Fitting a nanobody to a RelE/ParE family toxin

The surface this nanobody covers is a patch of strands and loops on a type II toxin-antitoxin system RelE/ParE family toxin, where a phenylalanine and a proline lie among polar and charged residues. Every structure and outcome described here is computed, not measured.

Target: MTLEPVSGAAKRAFDKLPKDAKEDFAKALQDVMNGRTPSMDFNPLNDLGKGIKGVIELKINGSPAYRTVYVAKFNNKVYLLHAFTKTTNGVDKQAMSVVVKRYKEIPK

Starting nanobody: QVQLVESGGGLVRTGGSLRLSCAASGSISSSMPMKWYRQAPGLQREWIATISPEGPVNYASSVEGRFTGSRENEETVYLYLNNLEPEDTAVYYCEVIDLEEGIRYWGQGTQVTVSS

This is the structural model for those sequences.
Amino acid sequence: MTLEPVSGAAKRAFDKLPKDAKEDFAKALQDVMNGRTPSMDFNPLNDLGKGIKGVIELKINGSPAYRTVYVAKFNNKVYLLHAFTKTTNGVDKQAMSVVVKRYKEIPK
Amino acid sequence: QVQLVESGGGLVRTGGSLRLSCAASGSISSSMPMKWYRQAPGLQREWIATISPEGPVNYASSVEGRFTGSRENEETVYLYLNNLEPEDTAVYYCEVIDLEEGIRYWGQGTQVTVSS
């Protein structure tokens, strides 16, 4: 599989992360590209709307915490959907809205 | 639809070892990763290891070199805890994830207590 930001906006979101966070996420995304489980903590995201499945959130915990969101089930690619700094302990509704929008932009 | 039972916890002295087991039953498949977490009193649940049906086990840096995860089959995983310290005292949880459906299943946990 190859890695592809679903859009320029998705690429820019990832590029805004601190260098160390990007390096850690890139290593985990490389595992996913090779068909392996990520080398860091991850969770599936649910409740994103009808027909939206297979969305995975990579997690860097701490202060600050970071997230990168991908889908790896279309076109033999890992689609990067979003990346962000976690600003709350609960669901980041604005970030999830972005994930849903960009999921729908995946070429099928 | 998936039930998980952790076992093997107990009281052990500093420097001791334990083997934890996690047995899954129900609608489990080879595409579902199994994970270990722990939660000490007053702290957040901490990821320890991810064990997939295939490939290497991934570990949190806090336990790498001391803890070893292994998989016997699709339904059973182990966590070997070595060189235990009082800071390893926690309830240890097993999780199975249906990545496609986004469903996480948890067991009730097994207590590990490390005395000085």

Numbering runs sequentially along each chain, without an antibody scheme. Initially, binder P33, K35, T50 and I97 surround target F42, while framework Y37 and W47 meet target D41. Each round makes replacements in the best design so far, within its binding loops, CDR1 to CDR3.

Round 1 makes I97V+L99F in CDR3, where I97 rests on target F42 and P44, and L99 grazes target F42, G54 and I56. The modelled interface deteriorates. F99 lies against target F42 and I56, but V97 keeps only P44, and binder S52 loses its hydrogen bond to target T37. Either replacement could be responsible.

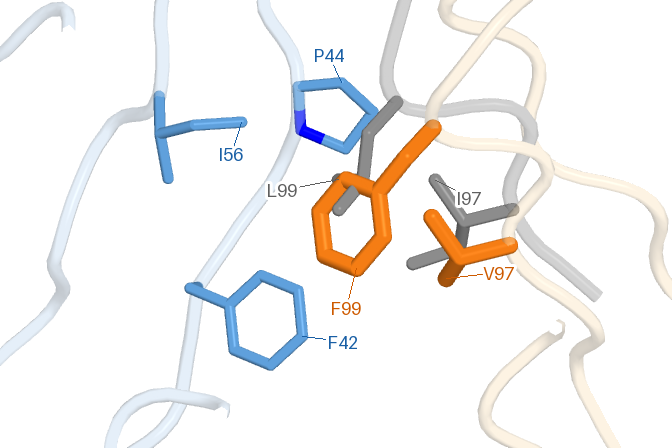
I97V+L99F beside target F42, P44 and I56, with old side chains gray, new ones orange and target residues blue. The close-ups each come from a single predicted structure, whose polar contacts are dashed; a bond that most other predictions lack is treated as absent in the text.

Round 2 tries K35H+N58L. In CDR1, K35 forms a salt bridge with target D41 and a hydrogen bond to the F42 backbone; in CDR2, N58 touches target S39. The variant underperforms badly in silico and cannot be placed reliably. Histidine may be too short to substitute for lysine.

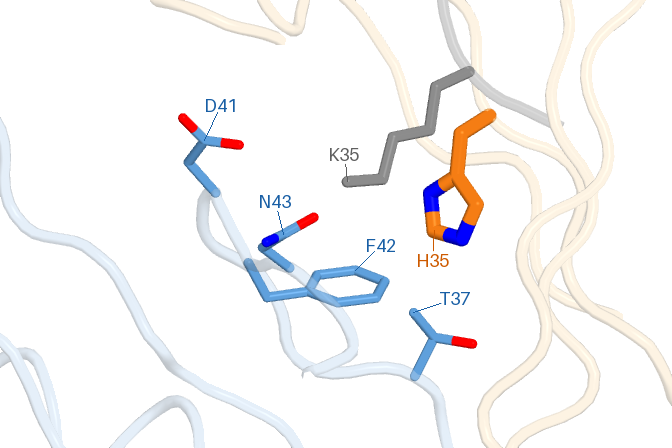
K35H near target D41, F42 and N43.

Round 3, N58K+L99T, alters the contact with target S39 and the light touch on target F42, G54 and I56. The modelled interface deteriorates sharply, leaving no trustworthy arrangement from which to read a cause.

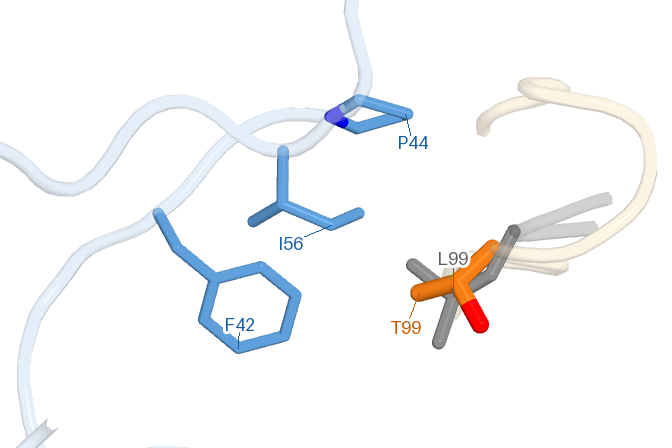
L99T near target F42, P44 and I56.

Round 4 combines N58Y+I97V, at positions touching target S39 and target F42 and P44, respectively. It outperforms the start in silico and is carried forward. Y58 covers target P38 and S39, V97 keeps target P44, and binder E54 gains target R36. Aromatic rings sit well against proline, a plausible source of the gain, although the tyrosine is not tested alone.

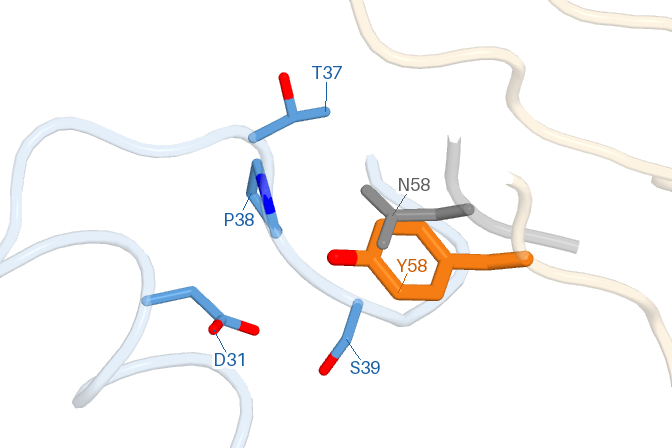
N58Y beside target T37, P38 and S39.

Round 5 introduces T50L+P53H in CDR2. Both old residues brush target T37, and T50 also brushes F42. The modelled interface deteriorates greatly. L50 presses on both target residues, but H53 finds no lasting partner, and binder W47 and E54 lose contacts. The added bulk may displace its neighbours.

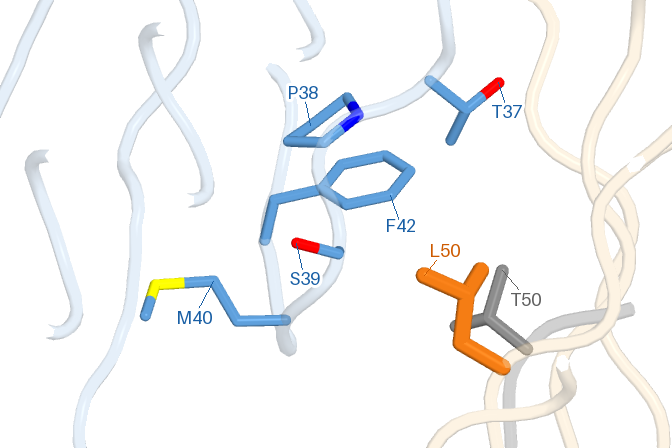
T50L among target T37, M40 and F42.

Round 6 makes L99M+G102S. L99 now lies against target F42 and I56, and the G102 backbone bonds to target N46. The modelled interface improves, and both replacements stay. M99 additionally reaches target P38, S102 hydrogen-bonds to the target backbone at L45 and G54, and binder E100 pairs backbones with target G54. A flexible hydrophobic chain and a small hydroxyl seem to seat CDR3 better, despite the loss of K35's salt bridge.

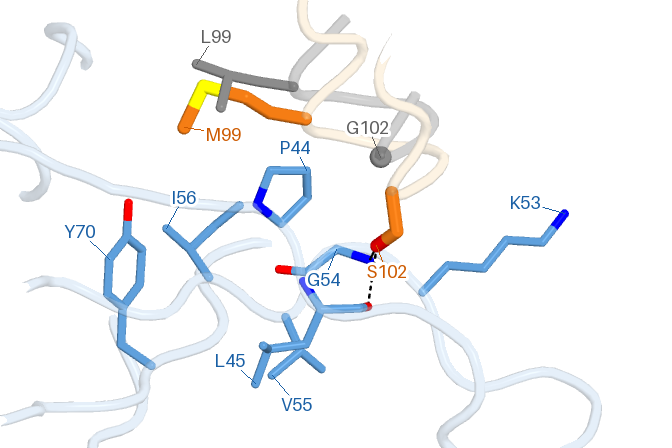
L99M+G102S beside target L45, G54 and I56.

Round 7 tests E100D+E101V, where E100 makes that backbone bond and E101 forms a salt bridge with target K53. The pair underperforms in silico. D100 keeps the bond and adds one to target K73, but V101 merely leans on K53, so the lost charge pairing is a likely cost.

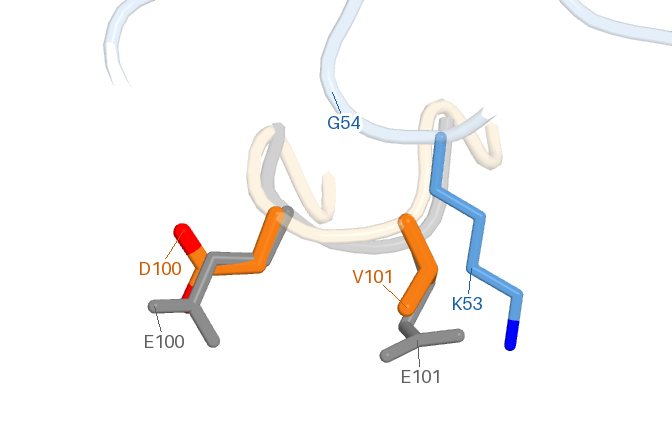
E100D+E101V beside target K53 and G54.

Round 8 brings E54K+M99F. E54 in CDR2 touches target R36 and hydrogen-bonds to T37, while M99 spans target P38, F42 and I56. The modelled interface deteriorates markedly. K54 has no stable contact, F99 misses target P38, and E100's backbone bond disappears. Lysine may be repelled by target R36, and a rigid ring may fit less well than methionine.

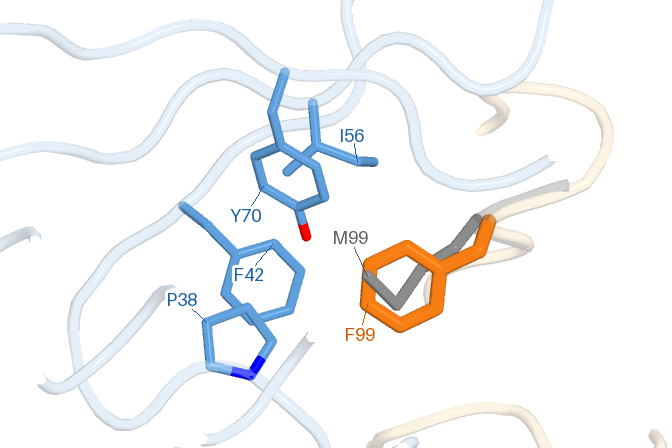
M99F among target P38, F42, I56 and Y70.

Round 9 makes K35R+P53I+S102F. K35 holds target F42, P53 skims target T37, and S102 bonds to target L45 and G54. In silico, the variant underperforms by a wide margin. R35 bridges to target D41, I53 has no steady partner, and F102 lies on target P44, G54 and I56. These gains may not repay the loss of serine's hydrogen bonds and of packing elsewhere.

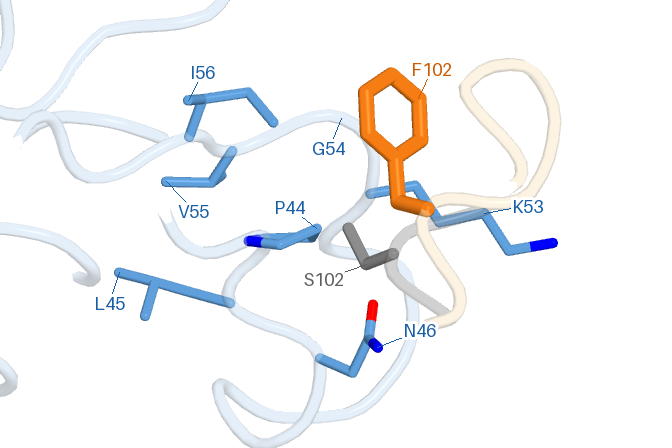
S102F beside target P44, L45, G54 and I56.

Round 10 tries P33R+Y58E+M99L. P33 in CDR1 sits on target T37 and F42, and both Y58 and M99 touch target P38. The modelled interface deteriorates severely, with no dependable placement. Two new charges at packing positions may be hard to accommodate.

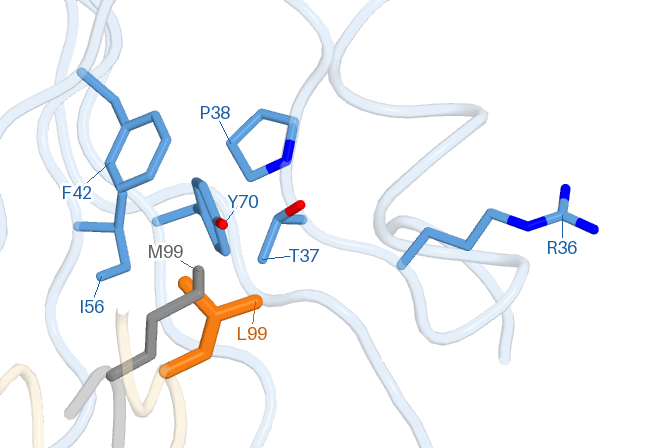
M99L near target P38, F42 and I56.

Round 11, Y58N+M99L, returns both partners of target P38 to their starting identities. It underperforms heavily in silico. N58 retains target S39, and L99 retains target F42 and I56, but neither reaches P38, which suggests that covering this proline matters. E100's backbone bond is also lost.

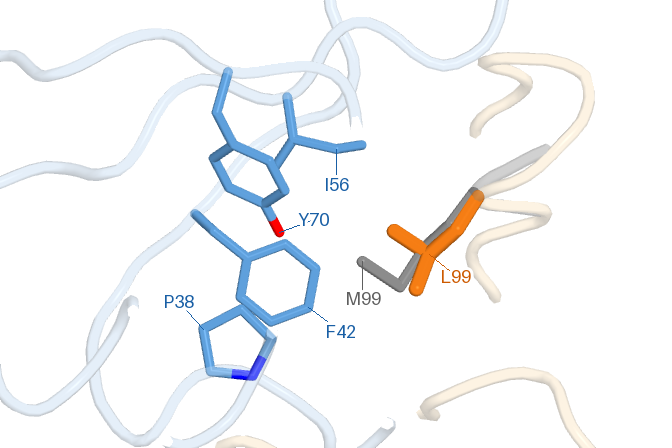
M99L with target P38, F42, I56 and Y70.

Round 12 pairs Y58N+S102A, replacing the ring on target P38 and S39 and the hydroxyl bonded to target L45 and G54. The modelled interface deteriorates steeply. N58 touches only target S39, while A102 meets target P44 and N46. Shorter reach and missing hydroxyl bonds probably both contribute.

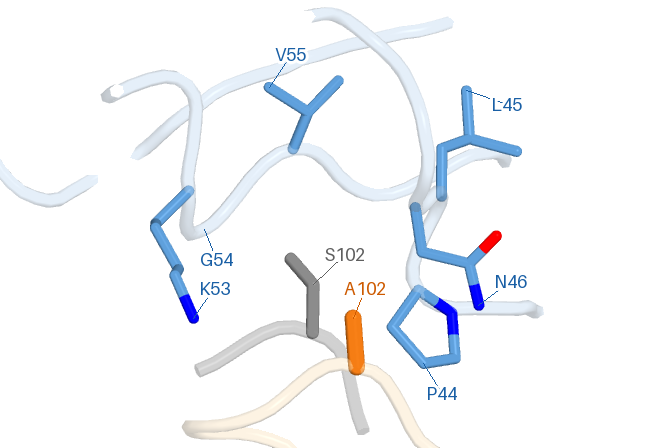
S102A beside target P44, L45, N46 and G54.

Round 13 makes P33M+E100Q+S102G. P33 contacts target T37 and F42, while E100 and S102 bond to the target backbone. This design greatly underperforms in silico. M33 keeps proline's partners, but Q100 only grazes target K53 and G54, and G102 bonds to target N46 instead. CDR3 appears to lose its anchorage at target G54.

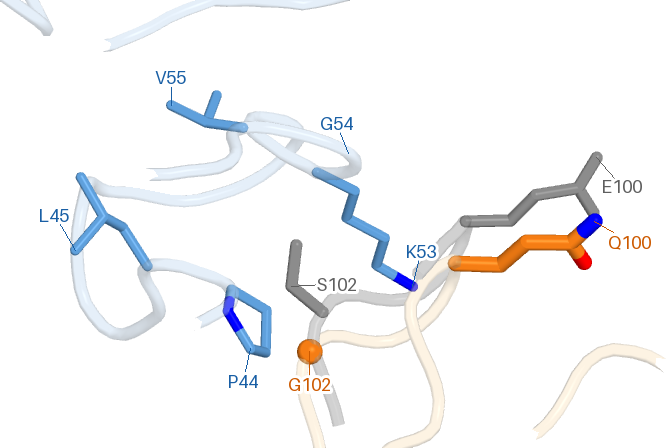
E100Q+S102G near target L45, K53 and G54.

Round 14 tests E54K+R104Q. E54 engages target R36 and T37; R104 in CDR3 bonds to target N43 and touches P44. The modelled interface holds about level, and the variant is not adopted. K54 has no lasting contact, and Q104 keeps only target P44. This points to M99F as the larger problem in round 8, unless R104Q compensates here.

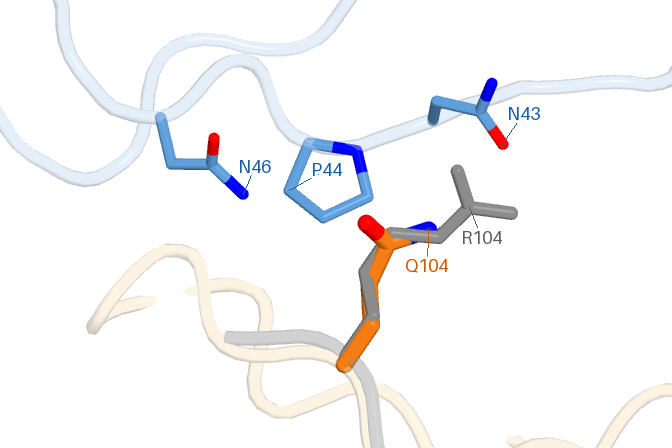
R104Q beside target N43, P44 and N46.

Round 15 introduces S31D+P33V+R104N. S31 in CDR1 has no steady partner, P33 touches target T37 and F42, and R104 meets target N43 and P44. The modelled interface improves, and all three are carried forward. Binder D31 remains free, V33 keeps proline's contacts, and N104 touches target P44 while hydrogen-bonding to N46. Binder K35 and Y37 regain their bonds to target D41. This richer polar network may explain the gain, though no single replacement can claim it.

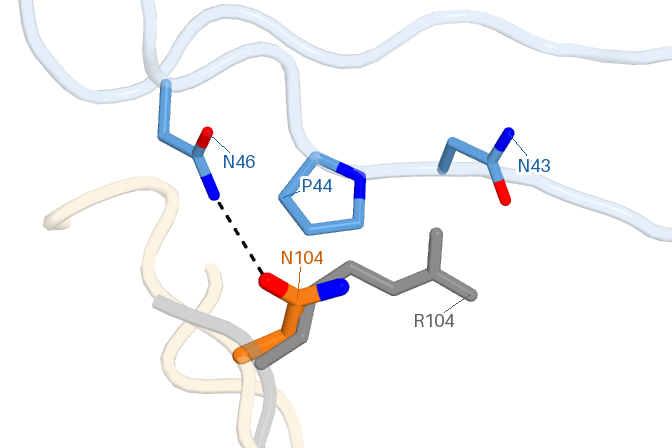
R104N beside target N43, P44 and N46.

Round 16 makes K35M+T50A+V97Y. K35 bonds to target D41 and F42, T50 skims target T37 and F42, and V97 rests on target F42 and P44. The variant underperforms drastically in silico, and its position is uncertain. Methionine cannot supply lysine's polar bonds, and tyrosine may crowd the centre.

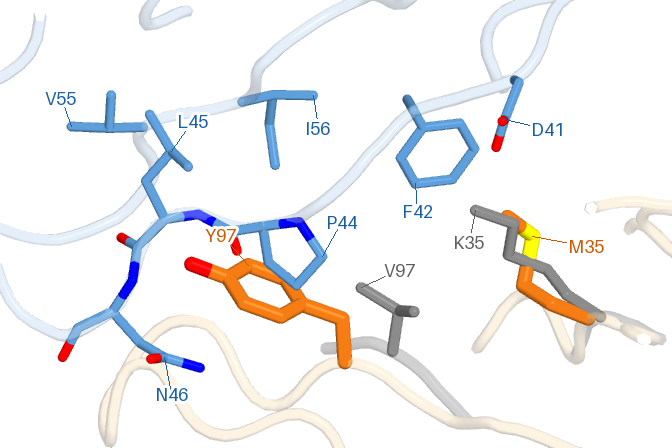
K35M+V97Y, laid onto the earlier design's pose, near target D41, F42 and P44.

Round 17 tries V33L+E54T, where V33 contacts target T37 and F42, and E54 holds target R36 and T37. The modelled interface deteriorates. L33 keeps the same partners, T54 has none that persist, and binder S52 and S102 lose packing. Since E54K was tolerated in round 14, leucine's bulk may contribute, but the contacts do not settle this.

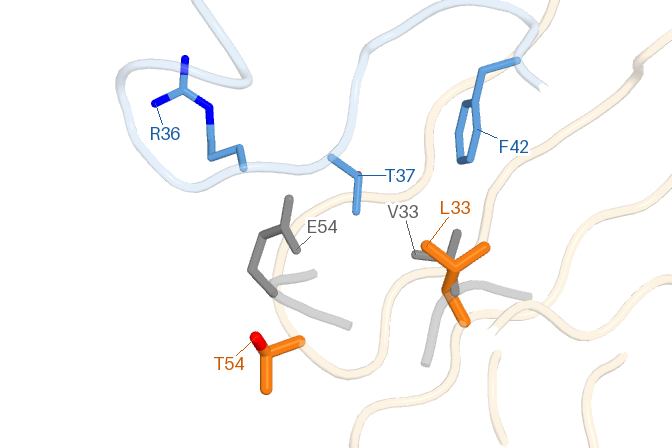
V33L+E54T beside target R36, T37 and F42.

Round 18 combines S52I+S102N+N104A. S52 in CDR2 touches target T37, S102 bonds to target L45 and G54, and N104 bonds to target N46. The design underperforms substantially in silico, with no reliable placement. Enlarging two small residues while removing a hydrogen-bonding group may spoil the fit.

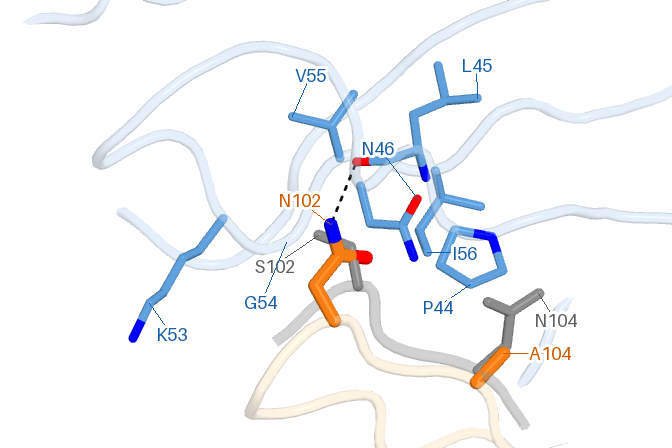
S102N+N104A near target P44, L45, N46 and G54.

The best design overall comes from round 15. It carries S31D+P33V+N58Y+I97V+L99M+G102S+R104N, far outperforms the start in silico, and has a confidently predicted interface.

Final nanobody: QVQLVESGGGLVRTGGSLRLSCAASGSISSDMVMKWYRQAPGLQREWIATISPEGPVYYASSVEGRFTGSRENEETVYLYLNNLEPEDTAVYYCEVVDMEESINYWGQGTQVTVSS

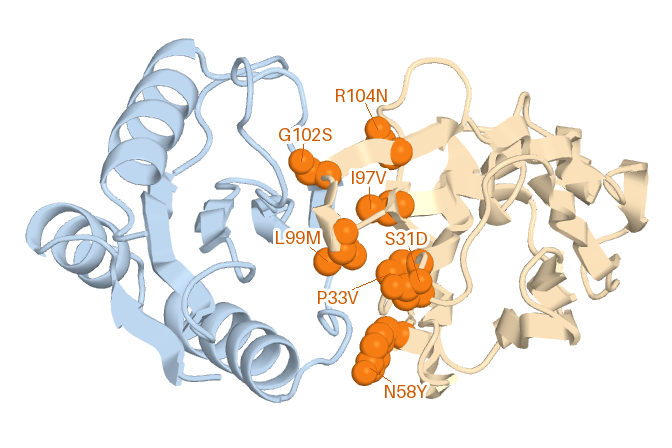
The final complex, with the target pale blue, the binder pale orange and side chains that differ from the start as orange spheres.

The predictions favor moderately sized hydrophobic side chains around target F42, supplied by binder V33, V97 and M99, with M99 and aromatic Y58 covering target P38. Around this core they favor specific polar partners: binder K35 and Y37 for target D41, acidic E101 for target K53, a small hydroxyl at 102 for the target backbone at L45 and G54, and a short amide at 104 for target N46. Binder W47 adds packing on target M40, while E54's contacts appear less essential.

Because replacements came in groups, these preferences are inferences. The predictions disfavor designs that uncover target P38, replace binder K35 or S102, remove the charge at 101, or add bulk at 50, 52, 53 or 99. An extra contact is not enough on its own: several variants restore the salt bridge to target D41 and still fare far worse in silico.